The target was MLP-like protein 423 from Cryptomeria japonica: MAHTVSWEAELNVPANQIWKAFENCADIFPKLMPNHFKSIDVLEGDGISPGSVRLIKYGEGFQLATYKLEKIESLDEAKMTATHTVLNGQIMNKYKTYKLTLKVSPGATSATCIVKWIIEYEPAHEGEVAHPENAKETAVHTFKVLEEYLLSNPLPVA

The starting binder was this nanobody, numbered sequentially along its chain: EVQLVESGGGLVQPGGSLTLSCAASGSLDSFLAMAWYRQAPGKKRELVAEIYFEYKGRYMDSVKGRFTISRDNAKNSVYLQMNSLRAEDTAVYYCAAQDSDGYDDDESHWGQGTLVTVSS

Here is the predicted structure of the unmutated complex.
């Protein structure tokens, strides 16, 4: 049986800035957060378009897993929404399926944004509840590091 | 403990081809990566090619376009297709695997090696 959880965070950066950072996560995340993201390697495709496959190797400060293999299922540039599924990794010991949708939208002003992340999952064992409890804290930490960086280091946008 | 056994090495002329095989004694599903390393006499062992699961391999610069790594899960085997061989490719070639549940970046399983000699 499939379950859904979601969270939102408001950030003090424009939506297009955070979206650009997400599109370049393979380069940006390991540089900004090497204790969490050791590397993000693109194994197939361009790393952001549907069908792309990314290998995330976690850093020593992240004790829950050593890697995650993910495939991009969809990307909507106009809506700043992207979805990927997890193909492999220690997280899949708890889950039969695990899909994450990230959506960025404008906040209360043009200088702010709302980031929503939605996890659709099925527990590995029927009848078990395997809430992704750490997903909220991990994501919020990542977004706050990006916010701090982007406030001082705006990315070029086309 | 999974054992890795290389085969397919031998003597080949420059410009020739060889296919190296690495047979695992168990399932490849427990490995994050499979790789081929090589060591020439008096030199350090170097990574030649690696493959993460069934996706396209990654290669050292000097073998790009000439070598192809692949895996066959049904046979629990990994291959290195070596084309356009050069004298500089002469080395003992080792198959290696990295566990998917380890915290170490390094390969933890190694074969015994197979010799490739490229000479006239």
């Amino acid at each position: 049986m499939a379950h859904t959880v979601s969270w939102e965070a408001e950030l003090n950066v424009p939506a297009n800035q955070i979206w650009k950072a997400f599109e370049n996560c393979a380069d940006i995340f390991p540089k900004l957060m090497p204790n969490h993201f050791k590397s993000i390697d693109v194994l197939e495709g361009d790393g952001i378009s549907p069908g792309s496959v990314r290998l995330i190797k976690y850093g020593e400060g992240f004790q829950l897993a050593t890697y995650k293999l993910e495939k991009i299922e969809s990307l909507d540039e106009a809506k700043m929404t992207a979805t990927h599924t997890v193909l492999n990794g220690q997280i899949m010991n708890k889950y039969k399926t695990y899909k994450l949708t990230l959506k960025v939208s404008p906040g209360a002003t043009s200088a702010t944004c709302i980031v929503k992340w939605i996890i659709e999952y099925e527990p590995a064992h029927e009848g078990e509840v395997a809430h992704p409890e750490n997903a909220k804290e991990t994501a919020v930490h990542t977004f706050k590091v990006l916010e701090e960086y982007l406030l001082s280091n705006p990315l070029p946008v086309a | 403990e999974v054992q890795l056994v290389e085969s397919g090495g031998g003597l080949v002329q420059p410009g020739g081809s060889l296919t190296l095989s690495c047979a695992a004694s168990g399932s490849l599903d427990s490995f994050l990566a499979m790789a081929w390393y090589r060591q020439a006499p008096g030199k350090k062992r170097e990574l030649v090619a690696e493959i993460y699961f069934e996706y396209k391999g990654r290669y050292m610069d000097s073998v790009k376009g000439r070598f192809t790594i692949s895996r066959d899960n049904a046979k629990n085997s990994v291959y290195l297709q070596m084309n356009s061989l050069r004298a500089e490719d002469t080395a003992v070639y080792y198959c290696a695997a990295q566990d998917s549940d380890g915290y170490d970046d390094d390969e933890s399983h190694w074969g015994q090696g197979t010799l490739v000699t490229v000479s006239s």

Every structure and binding outcome described here was predicted by computation rather than measured.

The first design, L32->I/Y52->K/F53->G, was far inferior to the start by the score. In the binder's CDR1, L32 had rested against target L55 and Y67, while the CDR2 rings Y52 and F53 had covered a patch including target L43, L55 and L69. The mutant could not be placed reliably, perhaps because so much nonpolar surface went at once.

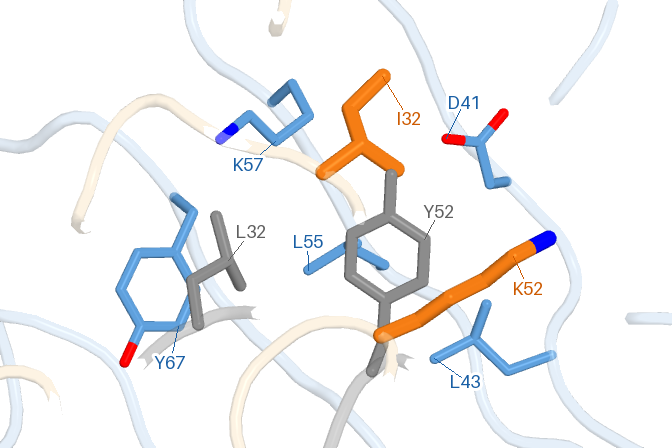
Y52->K and L32->I are shown near target L43, L55, K57 and Y67, with old side chains gray, new ones orange and target residues blue. Only one of the repeated predictions is pictured each time, with dashes for its possible hydrogen bonds; the text goes by what most predictions agree on, which may be fewer bonds.

Y52->K/R58->K/S100->A also scored as far inferior to the start. Originally, Y52 had hydrogen-bonded to target K57, R58 in CDR2 had formed a salt bridge with target D41, and S100 in CDR3 had touched target Y67. No dependable pose emerged. A lysine beside target K57 might have been repelled, but this design did not isolate that effect.

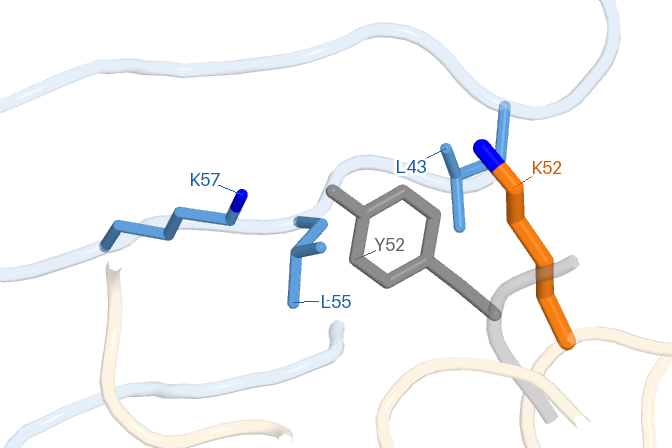
Y52->K is shown with target L43, L55 and K57.

With F53->G/E107->P, the score was inferior, so the start remained the running best. F53 had lain against target Y67, L69 and N88, whereas E107 in CDR3 had no lasting contact. Losing the ring seemed the likelier cause, although the pose was uncertain and proline could also have altered the loop.

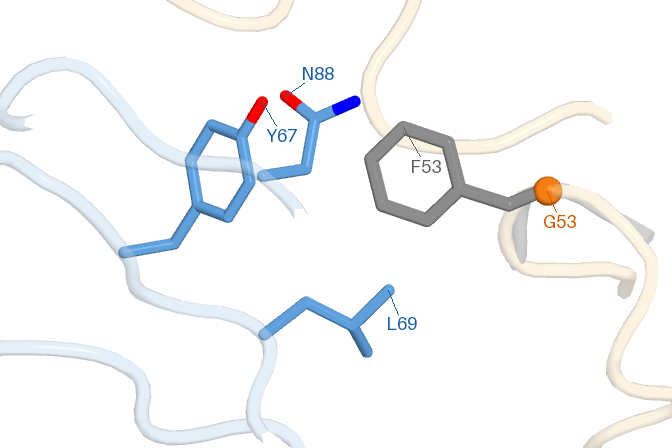
F53->G is overlaid on the earlier pose, beside target Y67, L69 and N88.

S100->R was superior by the score and became the running best. Serine had made a backbone hydrogen bond with target Q90. Arginine kept the packing against target Y67 and hydrogen-bonded to Y67 and N88, with a backbone bond to T66, while binder D101 took up target Q90. The longer side chain probably helped by reaching polar partners that serine could not.

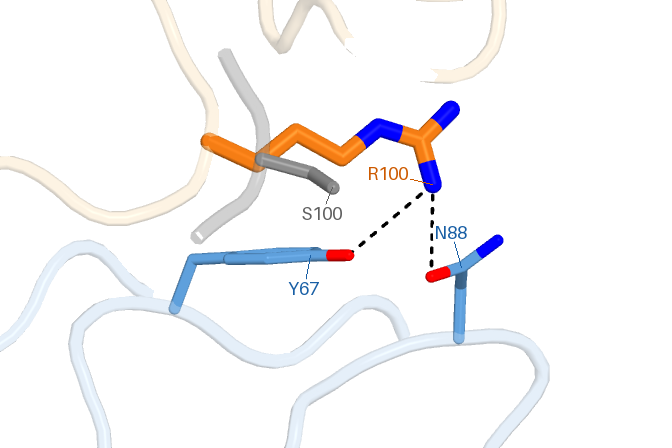
S100->R is shown with target Y67 and N88.

Against that design, L32->I/R100->L/Y103->V was inferior by the score. I32 lost target L55 and K57, and L100 could not make arginine's bonds to target Y67 and N88. In CDR3, Y103 had nestled against target Y58, G59, E60 and T66, but valine only grazed T66. Any of these losses could have mattered.

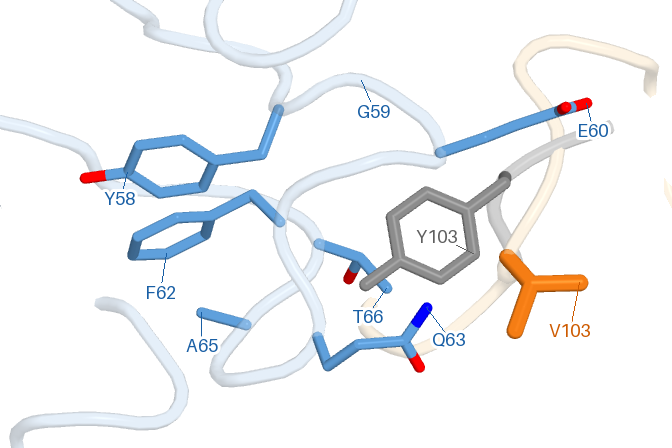
Y103->V is shown beside the target stretch from Y58 to T66.

Next came Y55->I in CDR2, which scored as inferior to the running best. Tyrosine had touched target L43 and V53; isoleucine met L43, E44 and L69, and binder D105 gained a salt bridge to target K57. These contacts did not readily explain the decline.

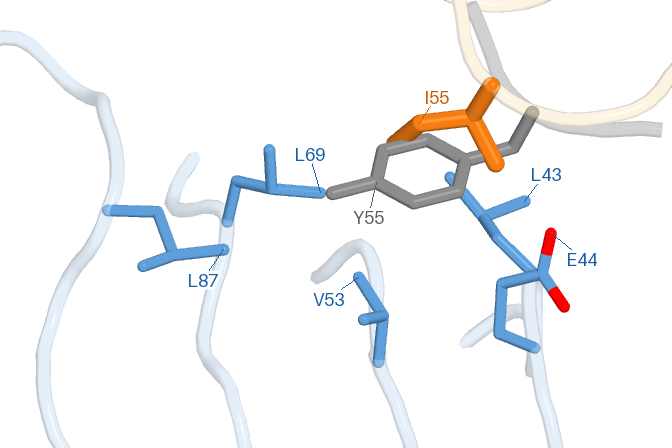
Y55->I is shown among target L43, E44, V53 and L69.

Y52->W/F53->V/Y103->F proved far inferior by the score and could not be positioned with confidence. It enlarged the ring beside target L43, L55 and K57, removed the ring on target Y67 and L69, and deleted the hydroxyl that had presumably bonded to the backbone of target F62 and A65. Crowding and lost contacts were both plausible causes.

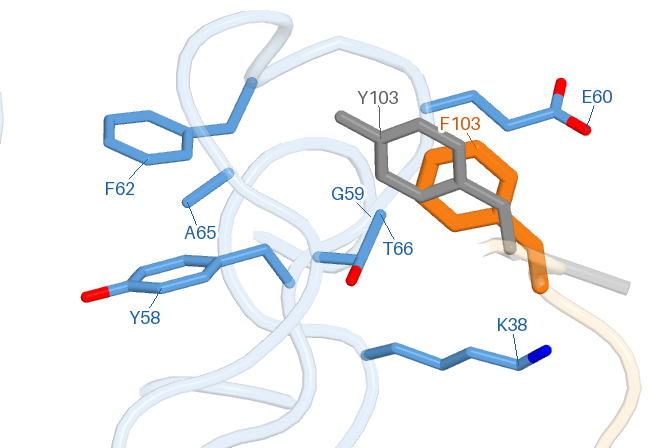
Y103->F is shown with target K38, Y58, E60, F62, A65 and T66.

L32->I alone left the score about level and was not kept. Isoleucine retained target Y67 while giving up L55 and K57. Those two contacts thus appeared dispensable, which pointed to the accompanying mutations in the earlier designs containing I32.

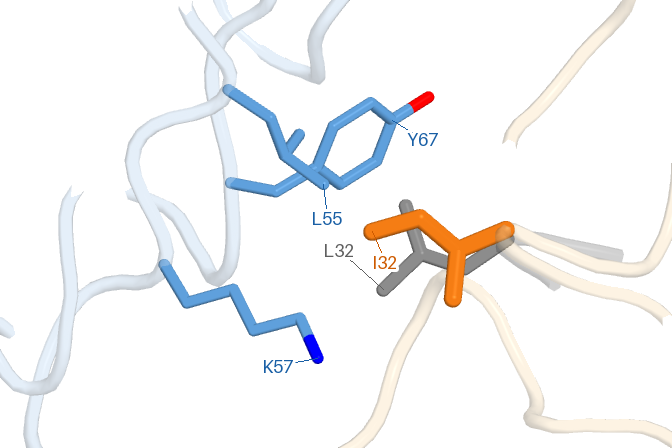
L32->I is shown against target L55, K57 and Y67.

The combination Y52->I/Y55->I/D104->S was superior by the score, and all three mutations joined R100 in the running best. Both isoleucines sat on target L43, and S104 in CDR3 brushed target K38, where aspartate had lacked a steady partner. Position 52 lost target L55 and K57, and R100 lost its bond to target Y67. In exchange, binder F53, K56 and D105 reached target L55, L43 and K57, respectively. Smaller side chains may have let CDR2 settle differently on the target's strands. Since Y55->I alone had been inferior, its companions evidently mattered.

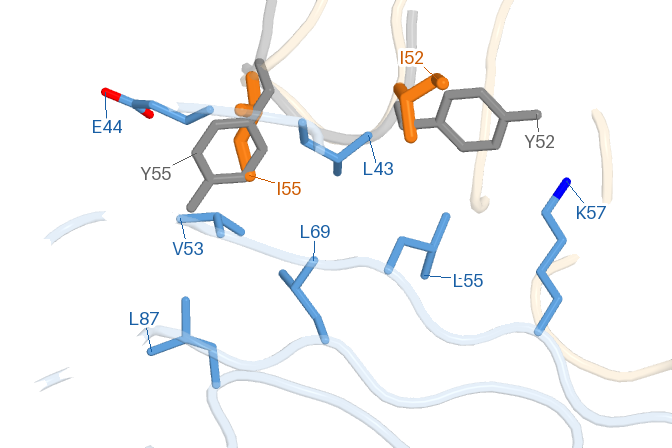
Y52->I and Y55->I are shown with target L43, V53, L55, K57 and L69.

R58->K made little difference to the score, and arginine stayed. In this running best it only skimmed target D41 and L43, so lysine, which kept the charge but held no steady contact, apparently gave up little.

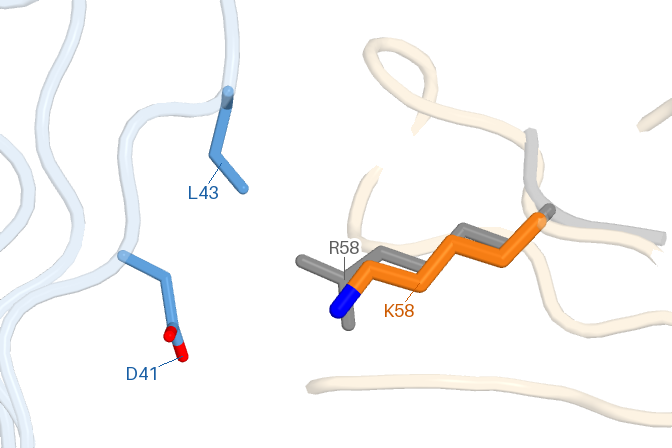
R58->K is shown near target D41 and L43.

By the score, I55->V/R58->D was far inferior. Valine still met target L43 and added V53, while aspartate found no stable partner. Elsewhere, binder F53 shifted from target L55 to N88. A negative charge near target D41 may have been repelled, though the valine could not be ruled out.

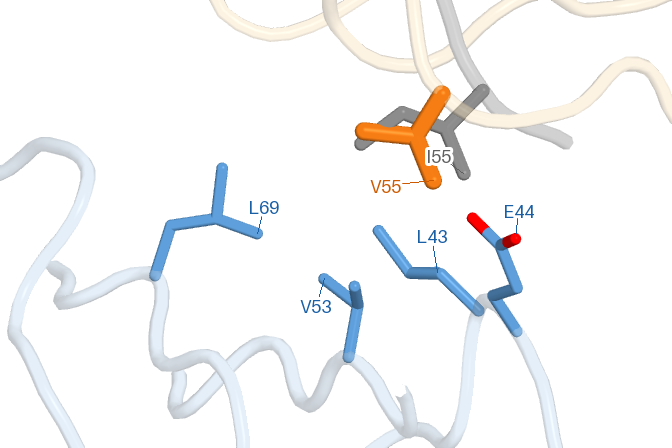
I55->V is shown with target L43, E44, V53 and L69.

G102->T/E107->P, both in CDR3, gave a superior score and were carried forward. Threonine, like glycine, scarcely reached target T66, and position 107 still had no steady contact, although R100 regained its hydrogen bond to target Y67. The mutated residues' own contacts did not explain the gain. Both substitutions restricted backbone freedom, so they may have steadied the loop.

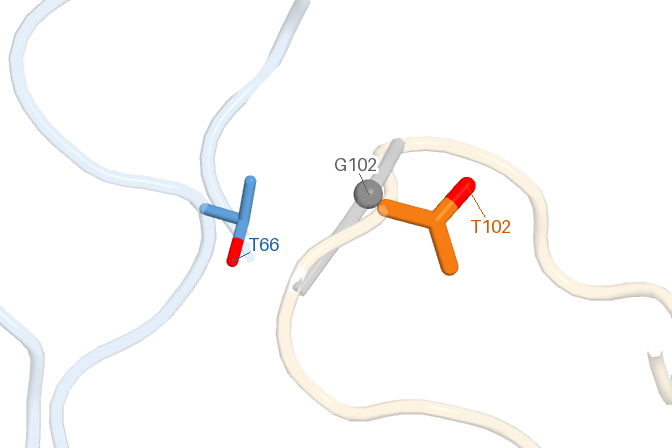
G102->T is shown beside target T66.

The single mutation Y103->L made the design far inferior by the score. Leucine preserved the backbone bond with target K38 and the packing against E60 and T66. However, it lost target Y58, G59 and A65, along with the hydrogen bonds to the backbone of F62 and A65. This target loop seemed to need a broad ring tipped with a hydroxyl, a reading consistent with the earlier valine and phenylalanine designs.

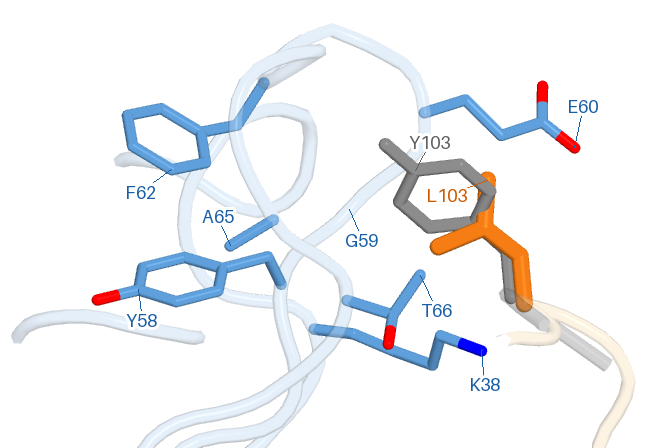
Y103->L is shown with target K38, Y58, G59, E60, F62, A65 and T66.

K56->M in CDR2 roughly tied with the running best on the score and was not adopted. Methionine kept the contact with target L43 but lost lysine's hydrogen bond to the backbone of target V42. Either that bond contributed little or nonpolar packing made up for it.

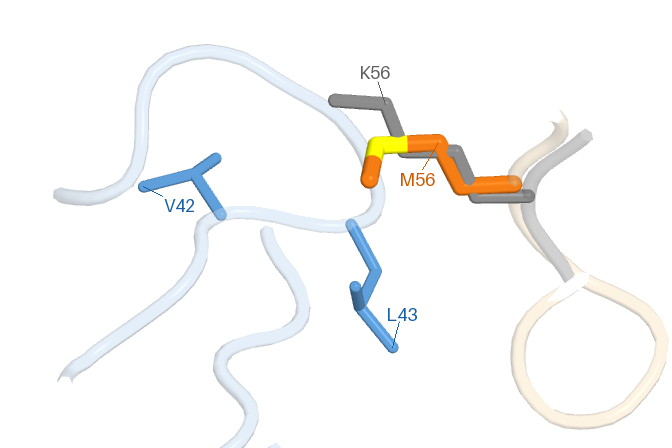
K56->M is shown with target V42 and L43.

For L32->W/I55->Q/R58->H, the score was far inferior. Tryptophan touched the same target residues as leucine, glutamine left target L43 for L69, and histidine traded arginine's salt bridge with target D41 for contacts with L43. Binder F53 and K56 also lost their packing on target L55 and L43, respectively. Added bulk, added polarity and lost charge could each have unsettled the fit.

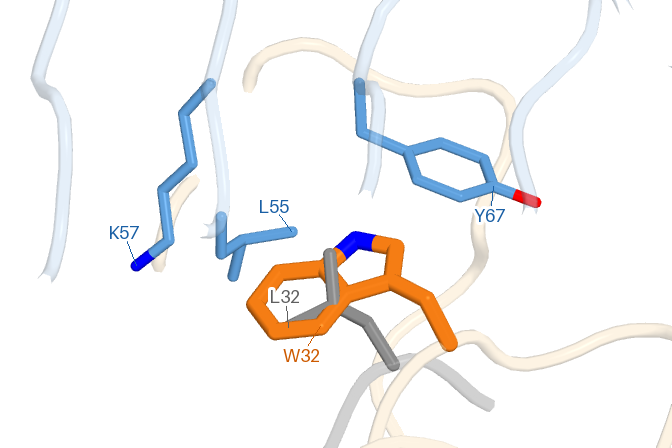
L32->W is shown against target L55, K57 and Y67.

The best design overall carried Y52->I/Y55->I/S100->R/G102->T/D104->S/E107->P. It was far superior to the start by the score, and its interface was predicted with confidence. Its sequence was: EVQLVESGGGLVQPGGSLTLSCAASGSLDSFLAMAWYRQAPGKKRELVAEIIFEIKGRYMDSVKGRFTISRDNAKNSVYLQMNSLRAEDTAVYYCAAQDRDTYSDDPSHWGQGTLVTVSS

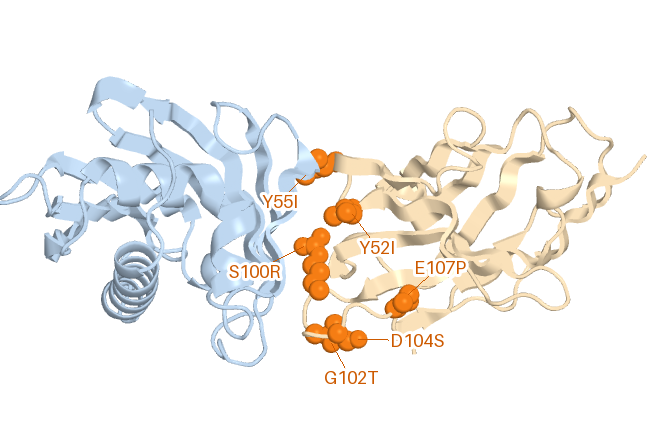
The whole final complex is shown with the target pale blue, the binder pale orange and side chains that differ from the start as orange spheres.

So what did this target want from a binder? In CDR3, the predictions favored tyrosine at 103, fitted against the target stretch from Y58 to T66, and arginine at 100, bonding to target Y67 and N88. Single mutations supported both choices. Around them, binder D101 met target Q90 and binder D105 paired with target K38 and K57, though neither aspartate was varied. T102 and P107 were favored as a pair.

Across the target's strands, the predictions favored nonpolar cover: leucine or isoleucine at binder position 32, phenylalanine at 53, and isoleucines at 52 and 55 when introduced together with S104. Position 56 accepted lysine or methionine, and position 58 accepted arginine or lysine near target D41.

The clearest thing to avoid, for predicted binding, was replacing Y103. Designs that removed the F53 ring, put lysine or tryptophan at 52, or gave up the positive charge at 58 were also disfavored, although those mutations were only ever seen alongside others.